# Substitutions in a nanobody against a DUF86 domain-containing protein

The target was a DUF86 domain-containing protein from Methanospirillum, and the binder was a nanobody; residues are numbered sequentially along each chain shown.

Target sequence: MKDDRVFIRHILDEVAFIIKEGKGLNYEDLVSNETLKRAVIRSLEIIGEATKNLSEDFRKKHPDIEWRELAGLRDKLIHHYFGINWKRVWDVIKNLIPEIEDKLRKISEE

Starting nanobody sequence: EVQLVESGGGLVQAGGSLRLSCVASGITVSKSWLAWYRQPPGNERDWVATIDGDFIIYADSVKGRFTVSRDNAKNTLYLQMNSLEPEDTATYYCWDVDNEIWGQGTLVTVSS

The two are predicted to dock like this:
């Protein structure tokens, strides 16, 4: 219960970071910036790990969020670090991440 | 050469259903990061869904109504569209994220 809210805050912090840094960003801006690339991957790692730590009851309470897919981000992205496909990372940060921000903010404000 | 060919579009009444197909060549659908997009008349392309294996994500506007699936033997990606609304009217495209290849699109028109 209290731990779930801590993990939600961690997820929201990283989601907000990705959205802020992605505003006005094109793909070339991302792949040419080594610092941003590392920050984005770290943020996706934190999102995945924090999601894995949410209780099952908490996830069932909020079925509109794709918890399984969020938890799987690390396996999709980090296992291929030396060969990370940045086009796939781009798809995630432009499409999935923005879709969940408002839902997470509402949860964090309960 | 990578090619994606969409089909299954047409005219349907609101509340109806359609299944779109995207037949791929030059890639293996089961090993590919693929997406569906749609372009309403006079508007930009909007993301609909992304699939890579069991990793499937949907735009909120279609979640619960649209389902992505595939037939590996036919190397085909599907979009099952249920409970269609006039706002779903668009040309639908499949997109190969890795190769940056669009299909030619298939028009879906939902009448009220």
């Amino acid at each position: 219960m209290k731990d779930d809210r801590v993990f939600i805050r961690h997820i929201l912090d990283e989601v907000a970071f990705i959205i802020k840094e992605g505003k006005g960003l094109n793909y070339e801006d991302l792949v040419s910036n080594e610092t941003l690339k590392r920050a984005v991957i770290r943020s996706l790692e934190i999102i995945g790990e924090a999601t894995k730590n949410l209780s099952e009851d908490f996830r069932k309470k909020h079925p509109d969020i794709e918890w399984r897919e969020l938890a799987g981000l690390r396996d999709k992205l980090i296992h291929h670090y030396f060969g990370i496909n940045w086009k796939r990372v781009w798809d995630v940060i432009k499409n999935l991440i923005p879709e969940i921000e408002d839902k997470l903010r509402k949860i964090s404000e309960e | 050469e990578v090619q994606l060919v969409e089909s299954g579009g047409g005219l349907v009444q609101a509340g109806g259903s359609l299944r779109l197909s995207c037949v791929a060549s030059g890639i293996t659908v089961s090993k590919s990061w693929l997406a569906w997009y749609r372009q309403p008349p006079g508007n930009e392309r909007d993301w609909v869904a992304t699939i890579d294996g069991d990793f499937i994500i949907y735009a909120d506007s279609v979640k619960g109504r649209f389902t992505v699936s595939r037939d590996n033997a036919k190397n085909t990606l599907y979009l099952q569209m249920n409970s269609l609304e006039p706002e779903d009217t668009a040309t639908y495209y499949c997109w190969d994220v890795d190769n940056e290849i669009w299909g030619q699109g298939t028009l879906v028109t939902v009448s009220s």

The structures here are computed models, and every effect on binding comes from a calculated score of the interface, with no laboratory measurement behind it.

1. The first round made one substitution, A59D, at the end of CDR2 in the nanobody. It was expected to hurt binding badly, and the parent sequence stayed as it was. Ala59 had only a light contact with the target's Glu99, so little was there to be lost. The model of the variant did not settle on a trustworthy pose, and no new contacts can be read from it. A likely reason is charge: Asp59 would put a negative side chain beside the negative Glu99, where the nanobody's own Asp60 already sat close.

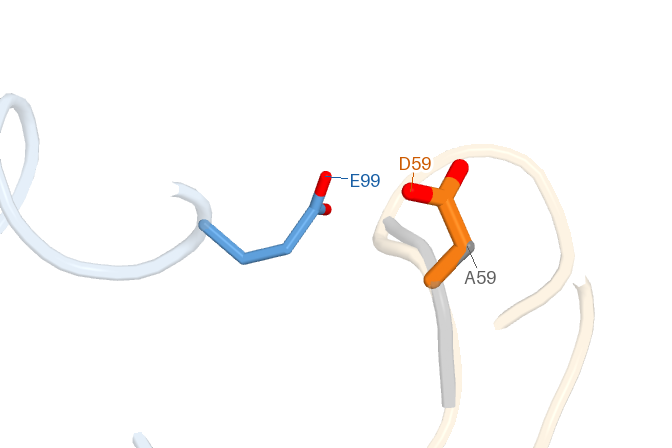
Close-up of A59D, laid onto the parent's pose, with the old side chain in gray, the new one in orange and the target's Glu99 in blue. Each close-up shows one of several predicted models, with close polar atoms joined by dashes; only those that persist from model to model count as bonds in the text.

2. Two substitutions were made together in this round: D54E in CDR2 and E100H in CDR3. The pair was computed to be strongly unfavorable and was not kept. In the parent sequence, the backbone of Asp54 hydrogen-bonded to the target's Arg68, while the side chain of Glu100 lay against the target's Lys87. Neither contact could be checked afterwards, because the variant gave no dependable pose. Replacing Glu100 with His probably gave up a negative charge that suited Lys87, but the round cannot say which of the two changes did the harm.

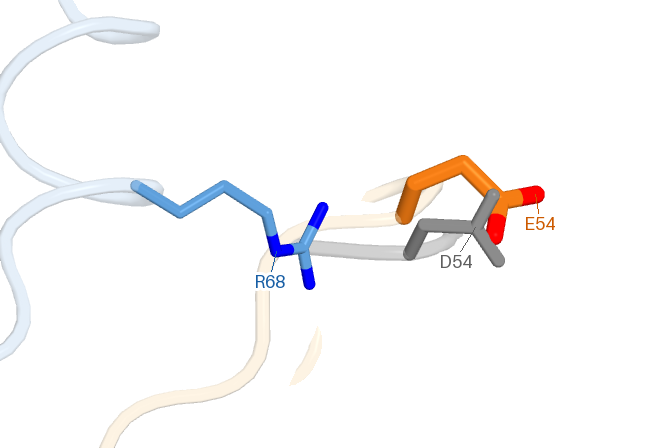
Close-up of D54E, laid onto the parent's pose, with the target's Arg68.

3. This round tested D98E, which lengthens an acidic side chain in CDR3. It was expected to help, by a plain margin, and Glu98 was carried forward into the parent sequence. Asp98 had hydrogen-bonded to the target's Asn85, formed a salt bridge with its Arg88, and made a backbone hydrogen bond to its Lys87. Glu98 kept the first two and added packing against Asn85 and Arg88, though the backbone bond to Lys87 was gone. Nearby, the nanobody's Asp52 gained a salt bridge with Arg88, and Val97 lost its packing there. The extra length of Glu probably let it keep its charge pairing while covering more of the target's surface.

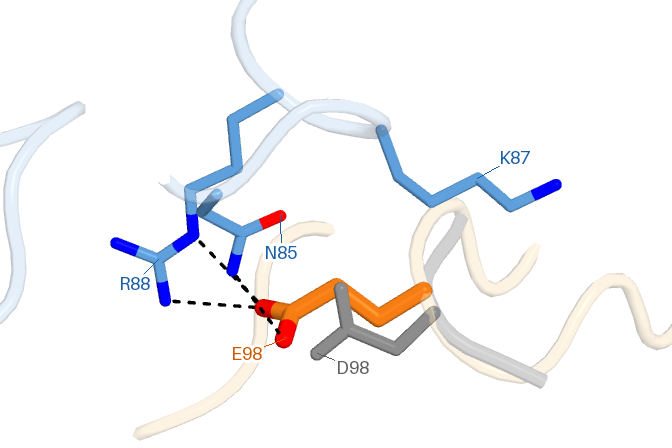
Close-up of D98E, with the target's Asn85, Lys87 and Arg88.

4. Next came F55P and I57T, both in CDR2. Together they were computed to be highly unfavorable, and the parent sequence did not change. Phe55 had packed on the target's Glu69, Leu73 and Lys76, and Ile57 on its Glu66, Glu69 and Leu96. The new model offered no reliable placement for Pro55 or Thr57. Both changes removed hydrophobic bulk from a surface that the parent sequence had covered well, which is the likely reason, although their separate shares are unknown.

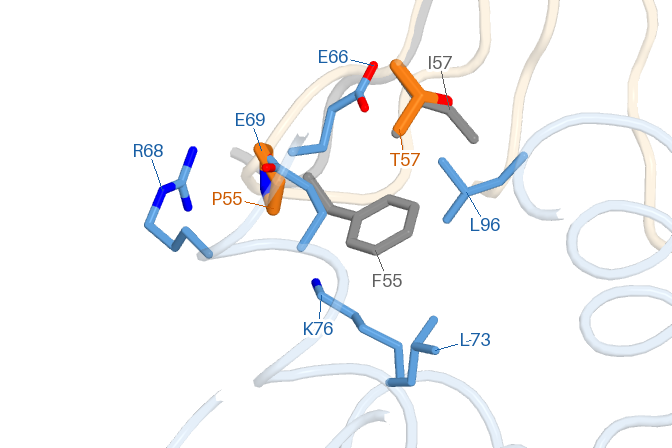
Close-up of F55P and I57T, laid onto the parent's pose, with the target's Glu66, Arg68, Glu69, Leu73, Lys76 and Leu96.

5. Position 55 was changed again, with F55K joined by Y58H, also in CDR2. The combination was expected to hurt badly and was dropped. Phe55 still packed on the target's Glu69, Leu73 and Lys76, whereas Tyr58 only grazed its Glu66. No pose of the variant could be relied on. Lys55 would have had Glu69 as a possible partner, but it also lacked the aromatic ring and brought a positive charge toward Lys76; that may explain the loss, with the part played by His58 left open.

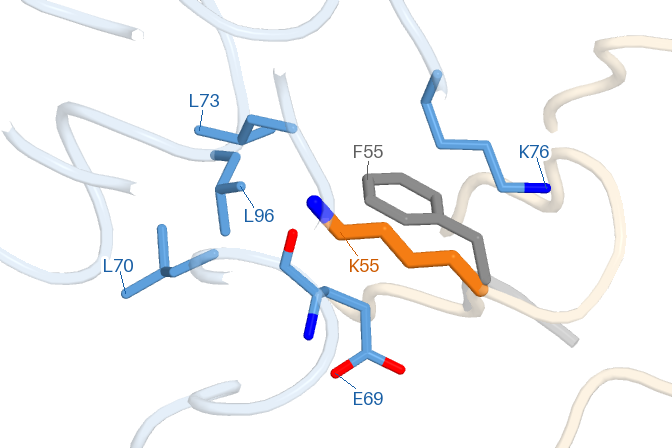
Close-up of F55K, laid onto the parent's pose, with the target's Glu69, Leu70, Leu73, Lys76 and Leu96.

6. A single substitution, T50S, trimmed a methyl group from a side chain in CDR2. It was computed to be neither favorable nor unfavorable to any real extent, so the parent sequence kept Thr50. The hydrogen bond to the target's Asp91 was present before and after. Around it, the nanobody's Trp33 gained packing on the target's Leu77 and Asp91 but lost it on Lys76, and Ile57 no longer packed on Glu66. Both side chains carry a hydroxyl group, which probably accounts for the similar result.

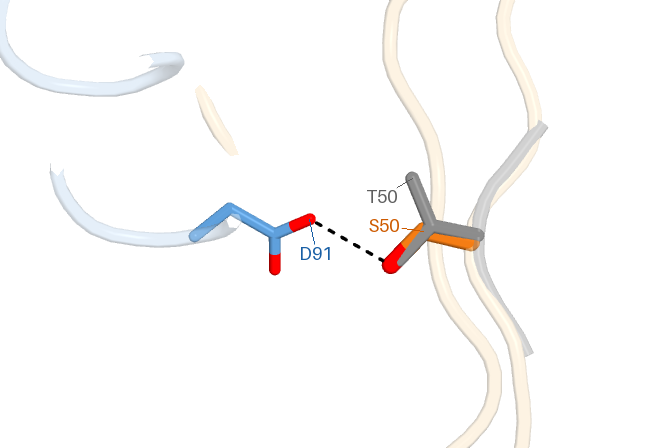
Close-up of T50S, with the target's Asp91.

7. The same position then received a larger, charged side chain in T50E, alongside Y58F. This pair was expected to be severely harmful, and it was not carried forward. Thr50 had hydrogen-bonded to the target's Asp91, and Tyr58 had made only slight contact with its Glu66. The variant's pose was too uncertain to interpret. Glu50 would have brought a negative charge toward the negative Asp91, a probable source of trouble, though Phe58 was not tested separately.

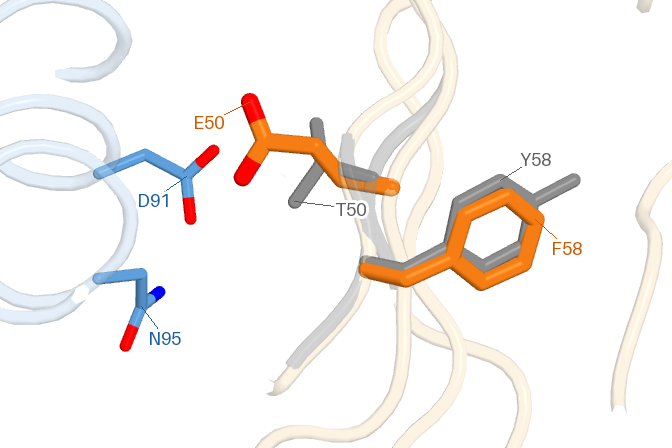
Close-up of T50E and Y58F, laid onto the parent's pose, with the target's Asp91 and Asn95.

8. This round combined E98D, which restored the original residue, with E100K, also in CDR3. The result was computed to be very unfavorable, and the parent sequence kept both glutamates. Glu98 had been hydrogen-bonded to the target's Asn85, packed on Asn85 and Arg88, and paired in charge with Arg88. Glu100 had packed on the target's Lys87 and formed a salt bridge with it. The variant yielded no pose worth reading. Lys100 would have set one positive charge against another at Lys87, a plausible cause, but the shortened residue at position 98 changed at the same time.

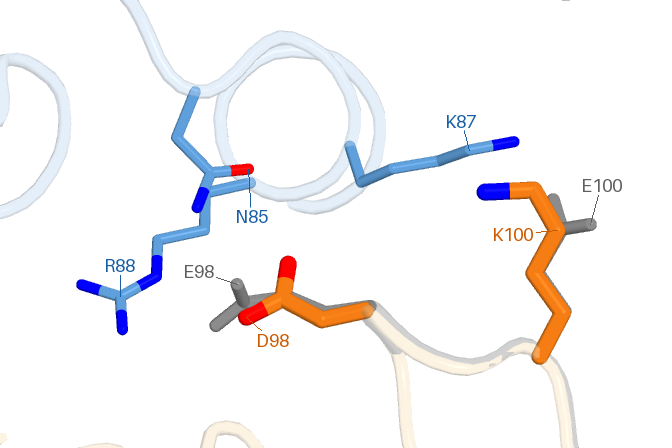
Close-up of E98D and E100K, laid onto the parent's pose, with the target's Asn85, Lys87 and Arg88.

9. Two CDR2 positions changed here, through F55W and Y58R. The pair was expected to help, again by a plain margin, and both residues joined the parent sequence. Phe55 had packed on the target's Glu69, Leu73 and Lys76. Trp55 kept the packing on Glu69 and Lys76, lost that on Leu73, and added a side-chain hydrogen bond to the backbone of Glu69. At position 58, the faint touch of Tyr on the target's Glu66 became a hydrogen bond from the backbone of Arg58. The nanobody's Lys63 also gained packing on Glu66, while Trp33 lost its packing on Val92. Trp can hydrogen-bond where Phe cannot, which may have contributed, but this round did not separate the two substitutions.

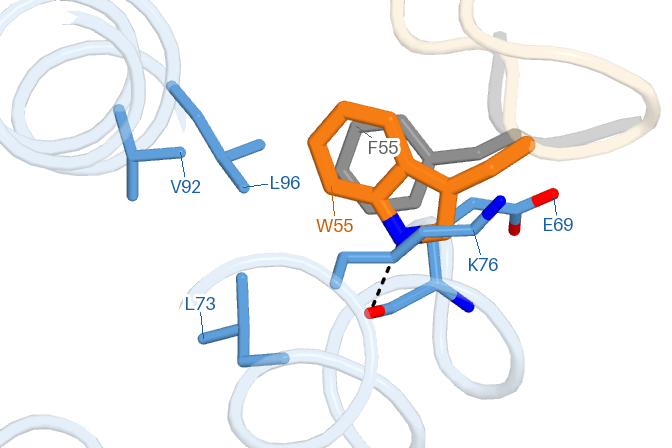
Close-up of F55W, with the target's Glu69, Leu73, Lys76, Val92 and Leu96.

10. W33E in CDR1 was tried together with R58Y in CDR2. The combination was computed to be heavily unfavorable, and it was discarded. Trp33 had packed on the target's Lys76 and Arg88 and hydrogen-bonded to its Asp91. In the new model the nanobody sat differently on the target: Glu33 formed a salt bridge with Arg74 but lay close to the like-charged Asp75, and Tyr58 just brushed Lys76 in place of Arg58's backbone hydrogen bond to Glu66. The loss of a large aromatic side chain at position 33 probably mattered, though the change at position 58 clouds the comparison.

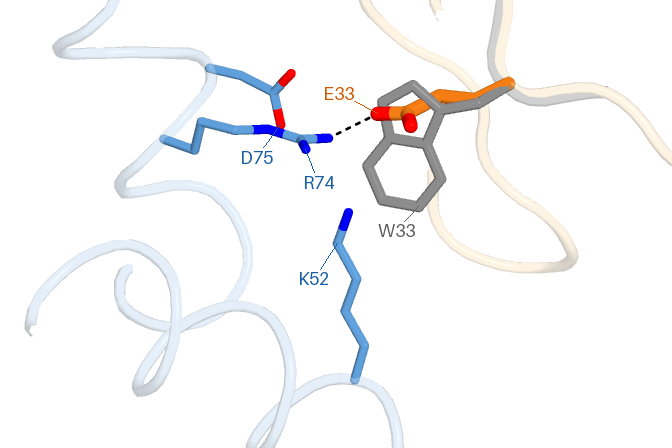
Close-up of W33E, with the old binder laid onto the new pose and the target's Lys52, Arg74 and Asp75.

11. Here W33L was paired with I57M in CDR2. Together they were expected to hurt badly, so the parent sequence stood. Leu33 packed only on the target's Arg88, without Trp33's contact with Lys76 or its hydrogen bond to Asp91. Met57 packed on Leu96 alone, where Ile57 had also covered Glu66 and Glu69. Some packing appeared elsewhere, from the nanobody's Thr50 on Asp91, Asp52 on Lys76 and Trp55 on Leu73. Against that, Trp55 lost its hydrogen bond to the backbone of Glu69, Arg58 lost its backbone bond to Glu66, and Val97 lost its packing on Asp91. Leu is smaller than Trp and cannot hydrogen-bond through its side chain, which may be part of the reason.

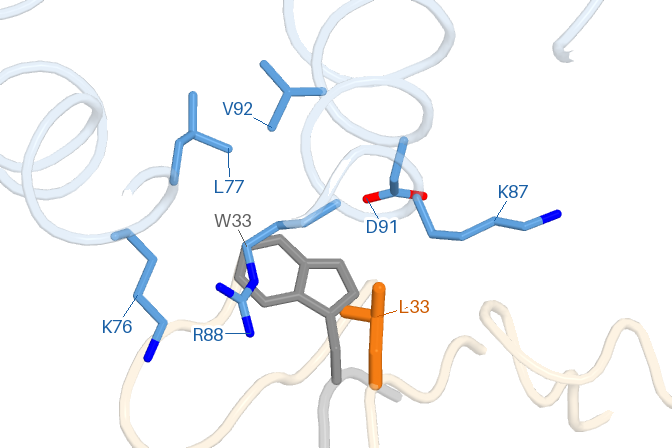
Close-up of W33L, with the target's Lys76, Leu77, Lys87, Arg88, Asp91 and Val92.

12. Two neighboring isoleucines in CDR2 were replaced by I56R and I57K. This was computed to be markedly unfavorable, and neither change was kept. Ile56 had made only marginal contact with the target's Glu66 and Glu69; Ile57 had packed on both and on Leu96. No credible pose emerged for the variant. The nearby glutamates might seem to invite positive charge, yet the exchange also gave up hydrophobic side chains, and that may have outweighed any gain. The two effects remain tangled.

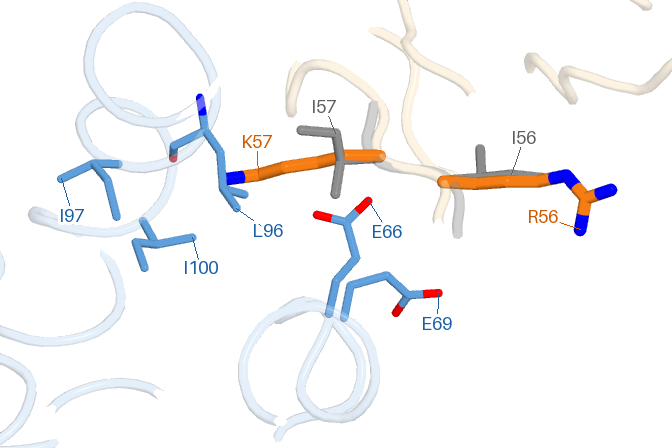
Close-up of I56R and I57K, laid onto the parent's pose, with the target's Glu66, Glu69, Leu96, Ile97 and Ile100.

13. W55Y in CDR2 and E100T in CDR3 were introduced together. The pair was expected to do serious harm and went no further. Trp55 had packed on the target's Glu69 and Lys76 and hydrogen-bonded to the backbone of Glu69, and Glu100 had packed on Lys87. The model gave no firm pose for the variant. Tyr is aromatic but smaller than Trp, and Thr has no charge to offer Lys87; either loss could have contributed.

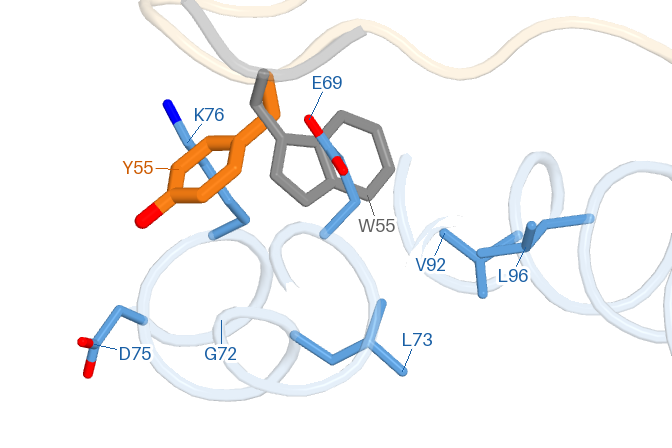
Close-up of W55Y, laid onto the parent's pose, with the target's Glu69, Gly72, Leu73, Asp75, Lys76, Val92 and Leu96.

14. T50S was repeated, now in the parent sequence that carried Glu98, Trp55 and Arg58. Once more it was expected to make almost no difference, and Thr50 stayed. Ser50 held the same hydrogen bond to the target's Asp91. Trp33 gained packing on the target's Leu77 and Val92, and Glu98 was again seen packing on Asn85. These additions did not translate into a clear predicted benefit, and the shared hydroxyl group remains the simplest account of the near tie.

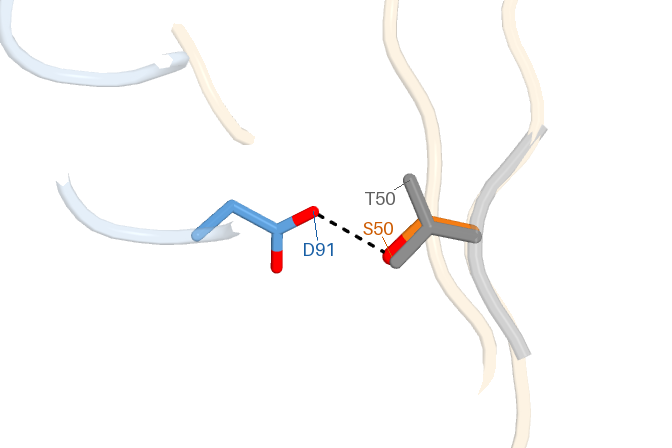
Close-up of T50S in the later parent sequence, with the target's Asp91.

15. The same T50S was then combined with D52Q, also in CDR2. Together they were computed to be favorable, by a plain margin, and both entered the parent sequence. Ser50 kept its hydrogen bond to the target's Asp91. Asp52 had made salt bridges with the target's Lys76 and Arg88, as well as a backbone hydrogen bond to Lys76. Gln52 kept the backbone bond, added a side-chain hydrogen bond to Lys76, and packed on Arg88. Trp33 now also packed on Leu77, Asp91 and Val92. Since T50S alone had been nearly neutral in this same parent sequence, the gain probably depended on D52Q. Why a neutral side chain should do better than one with two salt bridges is not settled by the contacts.

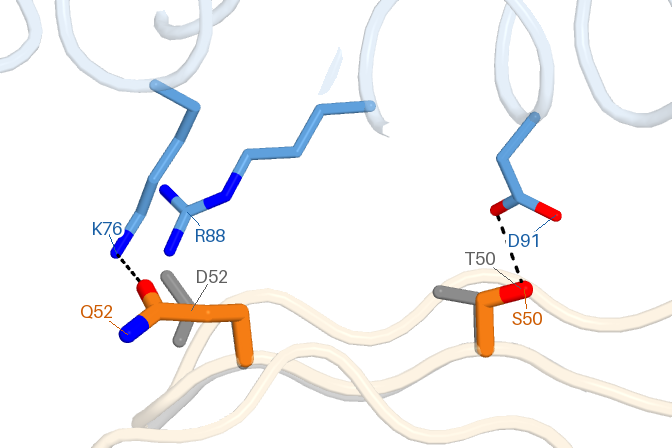
Close-up of T50S and D52Q, with the target's Lys76, Arg88 and Asp91.

16. E98D was tested by itself, returning position 98 in CDR3 to its original residue. It was expected to hurt badly, and Glu98 was retained. Asp98 still hydrogen-bonded to the target's Asn85 and formed a salt bridge with Arg88, but the packing on both was lost. Farther away, Trp33 lost packing on Asp91, Gln52 lost it on Arg88, and Trp55 lost its hydrogen bond to the backbone of Glu69. New packing by Trp55 on Leu73 and by Val97 on Arg88 did not make up for this. The shorter side chain probably reached less of the surface, although the size of the predicted drop is hard to explain from that alone.

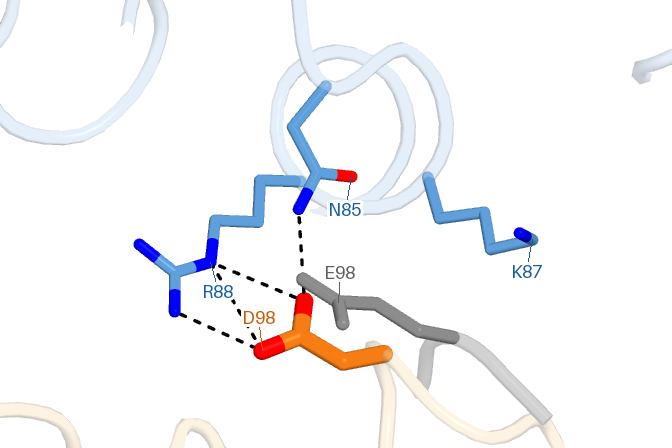
Close-up of E98D, with the target's Asn85, Lys87 and Arg88.

17. This round joined W33Y in CDR1 with D54S in CDR2. The two were computed to be deeply unfavorable together, and the parent sequence was left alone. Trp33 had packed on the target's Lys76, Leu77, Arg88, Asp91 and Val92 and hydrogen-bonded to Asp91; the backbone of Asp54 had hydrogen-bonded to Arg68. The variant's pose could not be trusted. Tyr33 would keep an aromatic ring but cover less surface, which may have cost contacts, while the effect of Ser54 was not isolated.

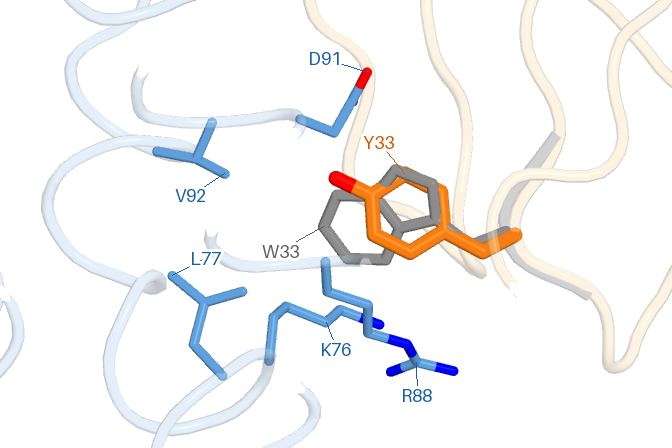
Close-up of W33Y, laid onto the parent's pose, with the target's Lys76, Leu77, Arg88, Asp91 and Val92.

18. R58Y was made alone, restoring the original residue in CDR2. It was expected to be very damaging, and Arg58 stayed. The one contact listed for Arg58 was a hydrogen bond from its backbone to the target's Glu66, and the variant produced no convincing pose for comparison. A positive side chain near Glu66 is a reasonable match in charge, but no side-chain contact was modelled, so the contacts do not fully explain so large an effect.

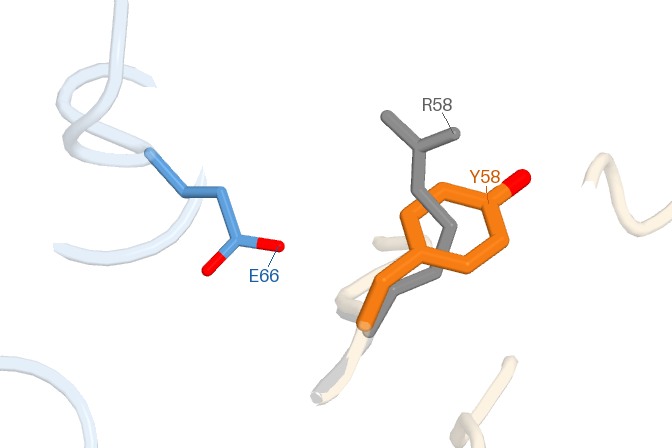
Close-up of R58Y, laid onto the parent's pose, with the target's Glu66.

The best design overall was the parent sequence left by round 15, which carried T50S, D52Q, F55W, Y58R and D98E. It was computed to be far more favorable than the starting nanobody.

Final nanobody sequence: EVQLVESGGGLVQAGGSLRLSCVASGITVSKSWLAWYRQPPGNERDWVASIQGDWIIRADSVKGRFTVSRDNAKNTLYLQMNSLEPEDTATYYCWDVENEIWGQGTLVTVSS

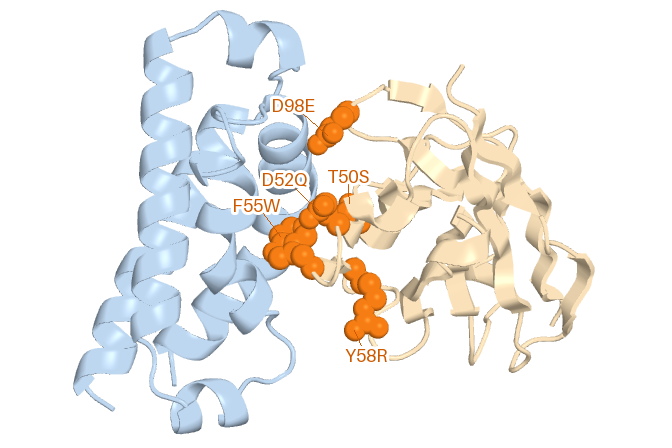
The whole final complex, with the target in pale blue, the binder in pale orange, and the side chains that differ from the start as orange spheres.

What this target wants from a binder, as far as the predictions go, is a broad aromatic and hydrophobic surface edged with well-placed polar and charged groups. They favor Trp at position 33, lying across the target's Lys76, Leu77, Arg88 and Val92 and hydrogen-bonding to Asp91. Glu, Leu and Tyr all fared badly there, though each was tested alongside another change. At position 55 they favor a large aromatic residue over Pro or Lys. Trp was part of a gain and Tyr part of a loss, but neither was tried alone. Ile57 looks worth keeping against Glu66, Glu69 and Leu96, since Thr, Met and Lys each appeared in a failing pair.

The clearest lesson is at position 98, where Glu was preferred to Asp in single substitutions made in both directions. It suits Asn85 and Arg88, and the shorter acid is best avoided. Arg58 was also supported by a single reversal to Tyr in the final parent sequence. At position 50, a small hydroxyl side chain suits Asp91, and Ser and Thr were nearly interchangeable; Glu looks risky. Gln52, tested only with Ser50, appears to serve Lys76 and Arg88 better than Asp. Asp54 and Glu100 are prudent to keep, although their replacements were never tested alone.

The predictions also warn against placing like charges together. An acid at position 59, near Glu99, was unfavorable by itself, and a lysine at position 100, facing Lys87, carries a similar risk that was not isolated.